Our target is a putative toxin-antitoxin system toxin component of the GNAT family, from Actinomyces.

Target sequence: MTTPPSGEPPEQLSVRPLRADDDASSFSCGYATLDTWLHKHAWNSQRRRTAATQVLLADTAEPAGHSPILGYYSLASTSITTDELPRRLSRGQIAVLPAILLARLAVDQRLHGRGVGGALLSHAVRTADHAGRVVAARLLVVDAIDDQAASFYQHHGFIPLSRGHSRRRLAAVISHLI

Starting binder sequence: EVEKIDLKKIRAVLRRFRRAYKRGDFEGLQAYAAELIREKKAEQYRLLARRLRKLLKKGGREEAKAFLDSV

The two are predicted to dock like this:
Amino acid sequence: MTTPPSGEPPEQLSVRPLRADDDASSFSCGYATLDTWLHKHAWNSQRRRTAATQVLLADTAEPAGHSPILGYYSLASTSITTDELPRRLSRGQIAVLPAILLARLAVDQRLHGRGVGGALLSHAVRTADHAGRVVAARLLVVDAIDDQAASFYQHHGFIPLSRGHSRRRLAAVISHLI
Amino acid sequence: EVEKIDLKKIRAVLRRFRRAYKRGDFEGLQAYAAELIREKKAEQYRLLARRLRKLLKKGGREEAKAFLDSV
């Protein structure tokens, strides 16, 4: 049993693709838009392949749907024009680059401050690396919901895409993060 | 496939990095990061170890501390 006593977050967690019967009802990460997307849109996006969601759960023997979702991220395909990129990312590249978008990454408030965000990002980067080898994506692009999120990604090696007004989108060459 | 994440292990890894940094033991810090990079079943913190080594080599000690504080 890796689950702590009642009222404490579990110490043993797992990450896997979202399933139809997963329980999102108690998920709260501190941002209503991210909570609502998981609650109302994630499964439909999964079914329709418009976004691919991985969920963080307690690693227990209980059946799927009995463990609440404690975190998630979603990946999608995108493209980036090189004039949106700083020189470090655009040098020697074609005008439009295939990319993978990390559209959302969220951790339940019960797990804040424990390194979970970094671990989930690490999983997302490895997943994007595998996917980018199959369908030829060079960049991982992230959308930061606020300045704190943008700083988190910058410390992990992501570079802001725009100068000026749209500093909340960042990118990295996937192979440089591995 | 299901990937396991062990929060107790993550805390222990981060605590060891932070302790080494506080003591100024940068050789030990880099050696531990190299050990984690070589571990087959340490995926949850291998990227963290690689990033930390890269920052110490190129960006210096202040950038490495900022990274450790951000994770």

Every structure and every binding outcome here is a computer prediction, and none has been measured.

## Design 1: K4A/I5V

We begin on the binder's first strand, with K4A/I5V. Lys4 forms a salt bridge with the target's Asp59, while Ile5 pairs its backbone with target Leu13 and packs against Leu13, Val15 and Ala119.

With these mutations, predicted affinity falls, so we keep the starting binder as the running best. Ala4 cannot form the salt bridge. Val5 keeps the backbone pairing but trades Val15 and Ala119 for target Leu56. Either shortened side chain could be responsible.

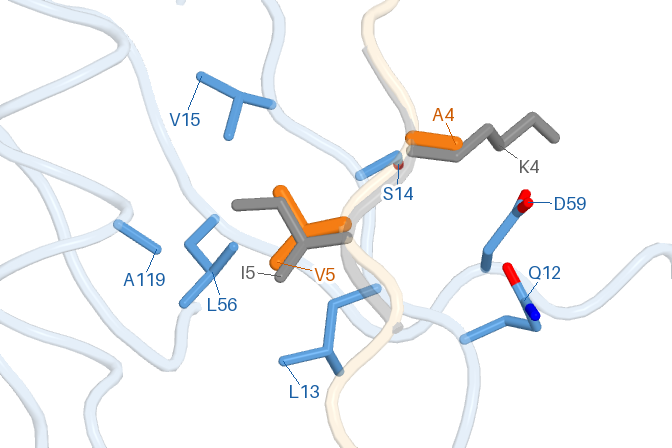
K4A/I5V near target Leu13, Val15, Asp59 and Ala119, with old side chains in gray, new ones in orange and target residues in blue. The close-ups each come from a single predicted structure, whose polar contacts are dashed; the text follows the consensus of the predictions, so the two can differ.

## Design 2: L7K

Leu7, on the binder's first helix, makes a backbone hydrogen bond with target Glu11 and rests against Glu11 and Leu13.

Now, when it comes to L7K, predicted binding gets far worse. The complex cannot be modelled reliably, so we have no new contacts to read. Plausibly, this spot needs a hydrophobic side chain and accommodates a charge poorly.

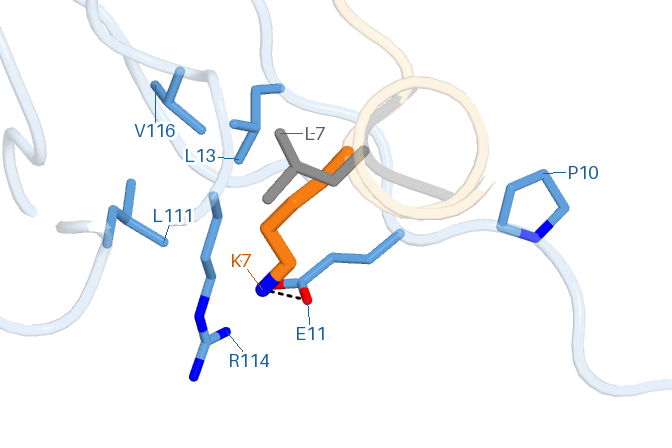
L7K with target Glu11, Leu13, Leu111, Arg114 and Val116.

## Design 3: K4N

Let's return to binder Lys4 and its salt bridge with target Asp59, this time changing nothing else.

When K4N is introduced, the modelled complex is weaker. Asn4 only grazes Asp59, and a new backbone hydrogen bond between binder Val71 and target Gly115 does not compensate. Both replacements of Lys4 remove the positive charge, which suggests that the salt bridge matters.

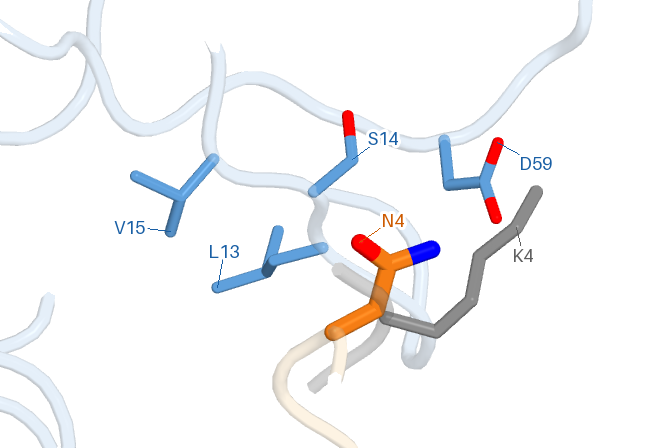
K4N with target Leu13, Ser14, Val15 and Asp59.

## Design 4: Q44W

Gln44 sits in a binder loop, just brushing the target's Ala119, Ser122 and Arg126.

Q44W is predicted to make the binder hold the target about as well as before, and we leave it behind. Trp44 settles against Ala119, while binder Leu47 loses touch with target Val125. A big aromatic ring apparently fits here but has little to gain.

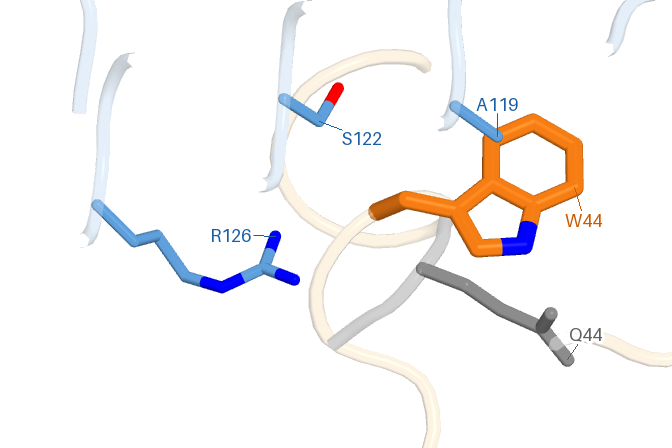
Q44W with target Ala119, Ser122 and Arg126.

## Design 5: K8D/F67K

Here we change two binder helices. Lys8, in the first, has only a glancing contact with target Glu11. Phe67, in the fourth, lies against target His155 and His156.

After K8D/F67K, the binder shows a predicted loss in affinity relative to the running best. Asp8 puts a negative charge beside Glu11. Lys67 hydrogen-bonds to both histidines, but binder Arg51 loses its bond to the His155 backbone. Charge repulsion or the missing aromatic ring could each explain the loss.

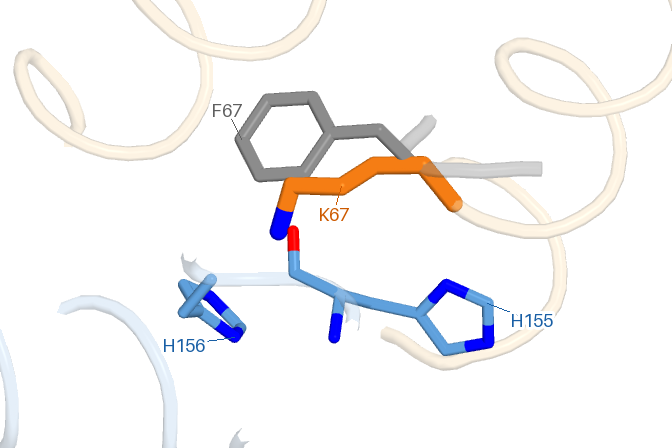
F67K with target His155 and His156.

## Design 6: D6E/R50Y

Asp6, on the binder's strand, hydrogen-bonds to target Gln12. Arg50, on its third helix, leans on target Ile178.

With D6E/R50Y in place, computed affinity drops. The longer Glu6 loses the hydrogen bond, while Tyr50 packs against both Leu177 and Ile178 of the target. The added packing evidently isn't enough, though we cannot say which mutation does the harm.

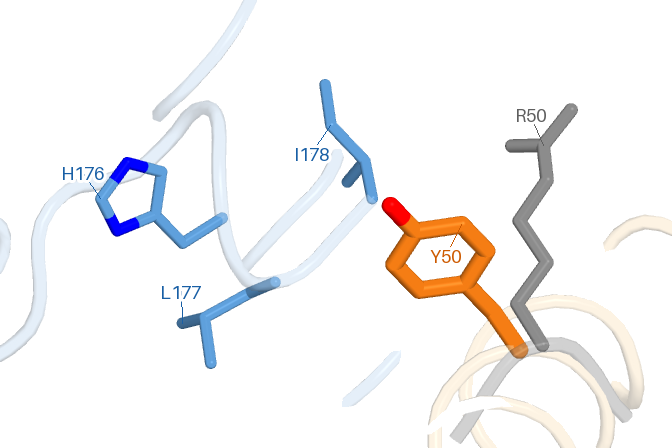
R50Y with target His176, Leu177 and Ile178.

## Design 7: E43L

Glu43, in a binder loop, engages target Arg126 through a salt bridge and a backbone hydrogen bond.

As for E43L, predicted binding gets worse. Leu43 touches target Ser122, Val125, Arg126 and Ile178, but both polar interactions are gone. Hydrophobic contact seems a poor substitute for an acid beside this arginine.

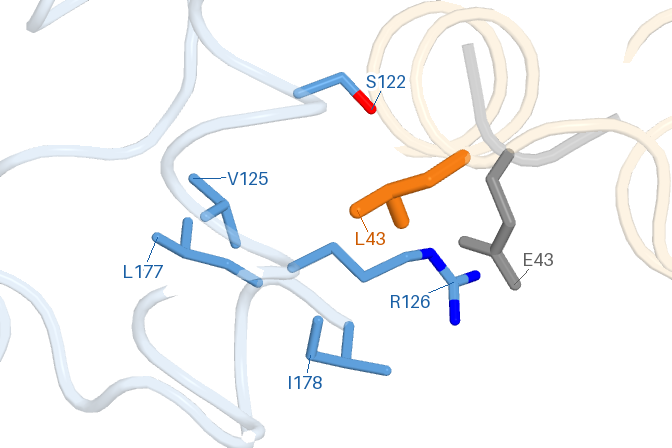
E43L with target Ser122, Val125, Arg126 and Ile178, with the old binder laid onto the new pose.

## Design 8: E43D

We stay with binder Glu43, the partner of target Arg126, and shorten it by one carbon.

When E43D is introduced, the modelled complex is essentially no different, so Glu43 stays. Asp43 preserves the salt bridge and the backbone bond, and adds a backbone bond to target Ser122. Set beside leucine, this suggests that charge matters more here than length.

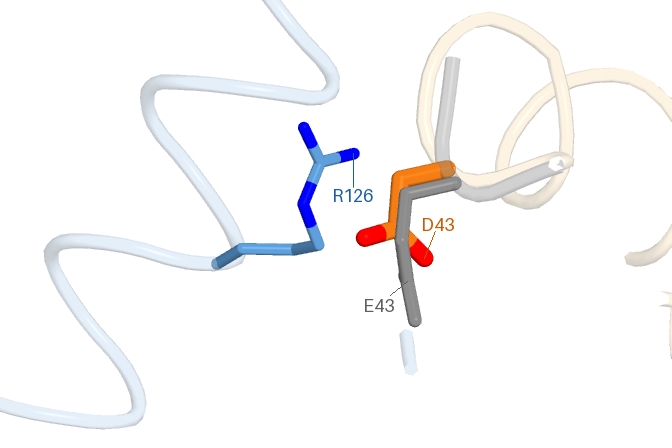
E43D with target Arg126.

## Design 9: E3Q/D6S

Binder Glu3 pairs its backbone with target Val15, packs against His123 and forms its own salt bridge with Arg126. Binder Asp6, remember, hydrogen-bonds to target Gln12.

E3Q/D6S leaves the binder's predicted grip on the target about the same, and we don't adopt it. Gln3 keeps the backbone pairing and the His123 contact without the salt bridge, and Ser6 loses the bond to Gln12. Neither of those lost interactions looks essential.

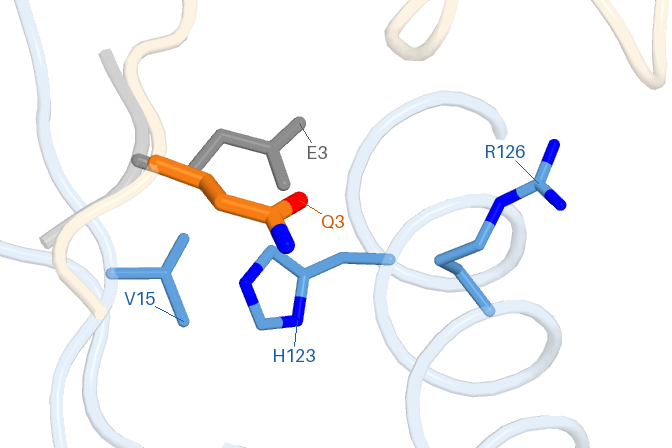
E3Q with target Val15, His123 and Arg126.

## Design 10: L7I/Q30I

Binder Leu7 lies against target Glu11 and Leu13. Gln30, on the binder's second helix, has no lasting contact with the target.

After L7I/Q30I, the binder shows a predicted gain in affinity, and this becomes the running best. Ile7 keeps the old contacts and also reaches target Leu111, Arg114 and Val116, while Ile30 stays out of the interface. The branched side chain may fill this largely hydrophobic patch better, consistent with the result for lysine, but we cannot exclude an indirect contribution from Ile30.

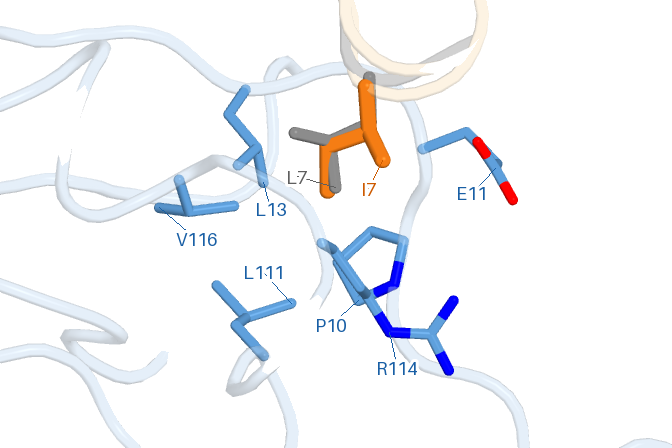
L7I with target Glu11, Leu13, Leu111, Arg114 and Val116.

## Design 11: E3H/R51Y

We now build on L7I/Q30I. Glu3 still contacts target Val15, His123 and Arg126. Arg51, on the binder's third helix, hydrogen-bonds to the backbone of target His155 and packs against His156.

With E3H/R51Y, predicted affinity holds steady, and the running best stands. His3 keeps the backbone pairing and hydrogen-bonds to His123, with no salt bridge. Tyr51 rests on His155 without arginine's hydrogen bond. These gains and losses may simply cancel.

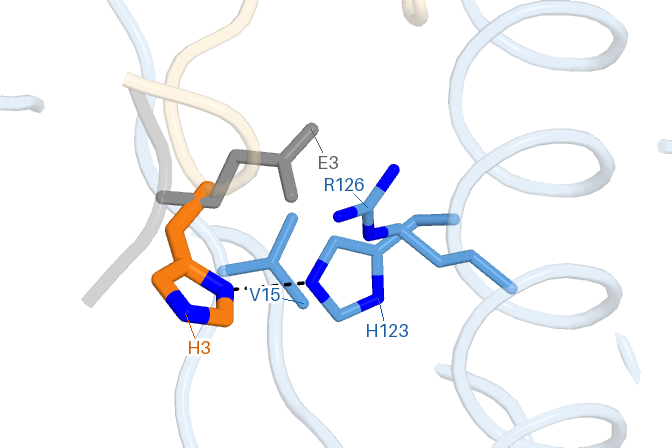
E3H with target Val15, His123 and Arg126.

## Design 12: V2K/D6S

Val2, near the binder's N-terminus, skims target Ser14, Val15 and Arg16. Its mutation comes paired with another at Asp6, the partner of target Gln12.

When it comes to V2K/D6S, predicted binding stays about where it was, so neither mutation is kept. Lys2 lies along Ser14 and Arg16, and this time Ser6 does hydrogen-bond to Gln12. Serine has now appeared in similarly performing designs with and without that bond, suggesting that it contributes little.

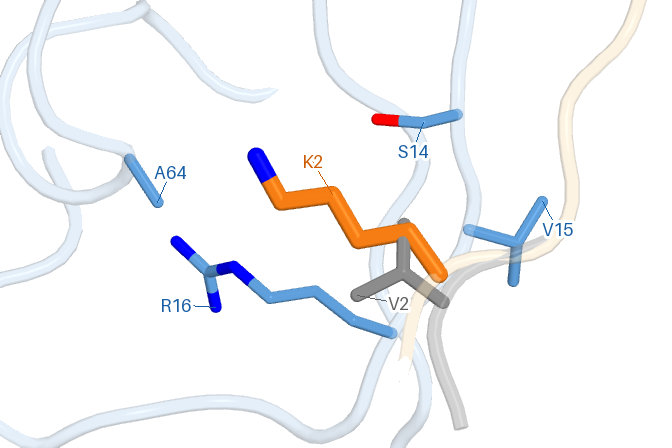
V2K with target Ser14, Val15 and Arg16.

## Design 13: D6N

Next we change only binder Asp6, removing the charge from the side chain that bonds to target Gln12.

When D6N is introduced, the modelled complex is about as tight as before, and Asp6 remains. Asn6 makes the hydrogen bond too. Glutamine is neutral, so it makes sense that its partner would not need a charge.

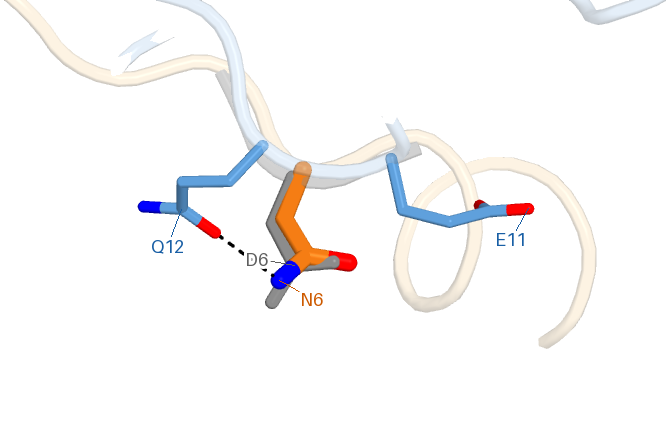
D6N with target Glu11 and Gln12.

## Design 14: E3L/R51W

We revisit binder Glu3, beside target His123 and Arg126, and binder Arg51, beside target His155 and His156.

E3L/R51W is predicted to make the binder hold the target less well. Leu3 retains the Val15 pairing and His123 packing, but not the salt bridge. Trp51 still bonds to the His155 backbone and spreads over His155, His156 and Gly157. Elsewhere, binder Leu47 slips off target Val125. Earlier designs tolerated both that slip and losing the salt bridge, so the contacts offer no clear explanation.

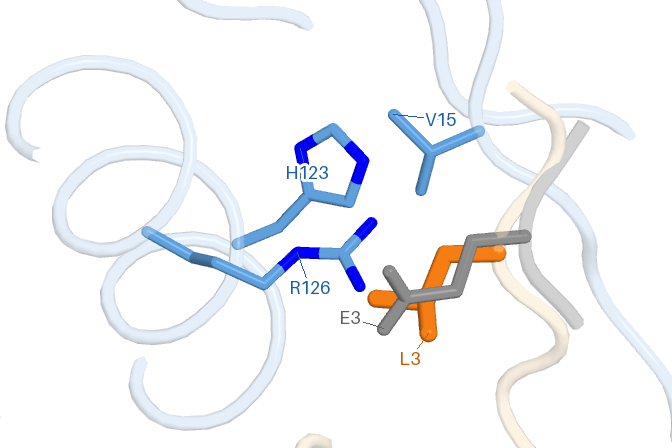
E3L with target Val15, His123 and Arg126.

## Design 15: K8L/R51N

In the running best, binder Lys8 makes a backbone hydrogen bond with target Glu11, and binder Arg51 bonds to the backbone of target His155.

After K8L/R51N, we expect a loss in affinity relative to the running best. Leu8 merely packs against Glu11. The shorter Asn51 bonds to the His156 backbone instead, and binder Ser70 loses contact with His155. Losing a positive charge near Glu11 may hurt, as may the rearrangement around the histidines; this pair cannot tell us which.

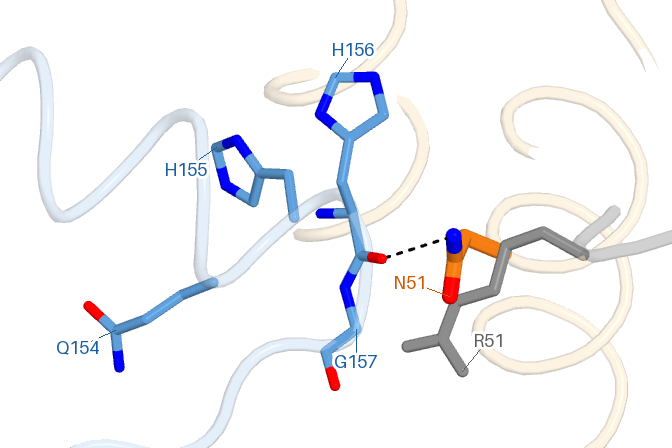
R51N with target His155, His156 and Gly157.

## Design 16: V71Q

Val71, the binder's C-terminal residue, makes only faint contact with target Gly115 and His156.

With V71Q, predicted affinity rises, giving us a new running best. Gln71 makes a backbone-to-backbone hydrogen bond with Gly115, and binder Leu47 picks up target Leu177. A polar residue may help this exposed end settle against the target. Valine made the same bond in the K4N design, though, so the bond itself does not require glutamine.

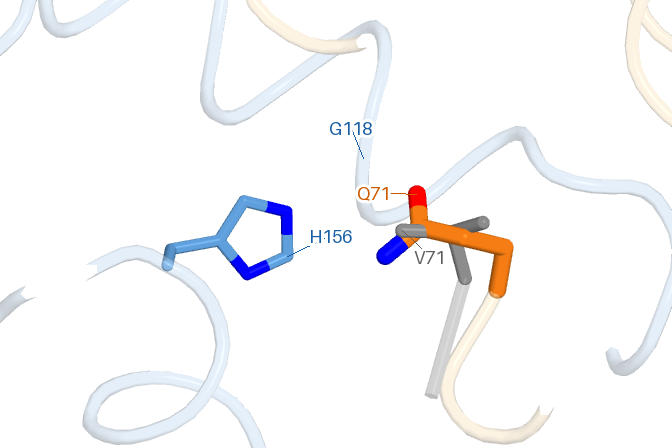
V71Q with target Gly118 and His156.

## Design 17: R11E/K54R

With Gln71 carried forward, we turn to binder Arg11, on the first helix, which sits close to the like-charged target Arg114. Lys54, on the third helix, hardly reaches target His176.

For R11E/K54R, predicted binding gets better, and we keep both mutations. The binder's new Glu11 forms a salt bridge with Arg114, and Arg54 hydrogen-bonds to the backbone of target His176 and Ile178. Binder Lys8 also gains a salt bridge with the target's own Glu11. Turning repulsion into attraction and anchoring the third helix are both plausible reasons, and we cannot separate them.

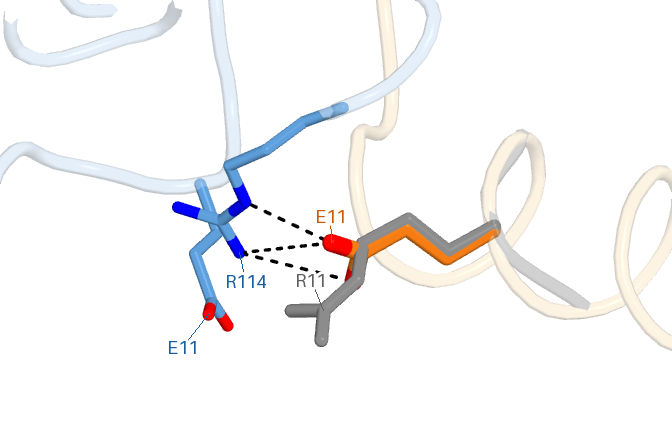
R11E with target Glu11 and Arg114.

## What this target wants

The best design overall carries L7I/R11E/Q30I/K54R/V71Q. It is predicted to bind far better than the starting binder, and its interface is modelled with confidence.

Final binder sequence: EVEKIDIKKIEAVLRRFRRAYKRGDFEGLIAYAAELIREKKAEQYRLLARRLRRLLKKGGREEAKAFLDSQ

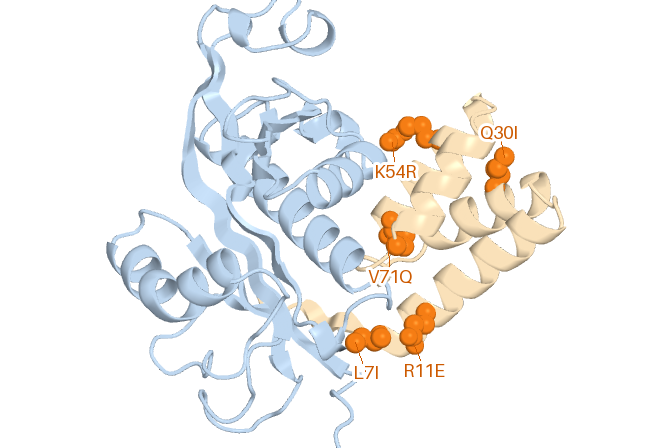
The whole final complex, with the target in pale blue, the binder in pale orange and side chains that differ from the start as orange spheres.

So what do the predictions favor? First, backbone pairing from binder positions 3, 5 and 7 to target Val15, Leu13 and Glu11. They favor hydrophobic side chains at 5 and 7, with isoleucine at 7 reaching Leu111 and Val116.

Second, they favor complementary charges: binder Lys4 by target Asp59, Lys8 by target Glu11, glutamate at 11 by Arg114, and an acid at 43 near Arg126, although the final model retains only that residue's backbone bond.

Third, the favored design holds the target's C-terminal region. Binder Leu47 packs against Ser122, Val125 and Ile178, Arg51 and Arg54 donate hydrogen bonds to the target backbone, and Phe67 and Ser70 cover the His155 and His156 patch. Gln71 bonds to Gly115 and His156. Remember that the mutations at 7, 11, 30 and 54 were adopted in pairs, so their individual shares are unknown.

Binder positions 2, 3, 6 and 44 appear to allow some variation. The predictions argue most strongly against lysine at 7, and also against removing the charge at 4 or 43, or assuming that extra bulk will tighten the complex.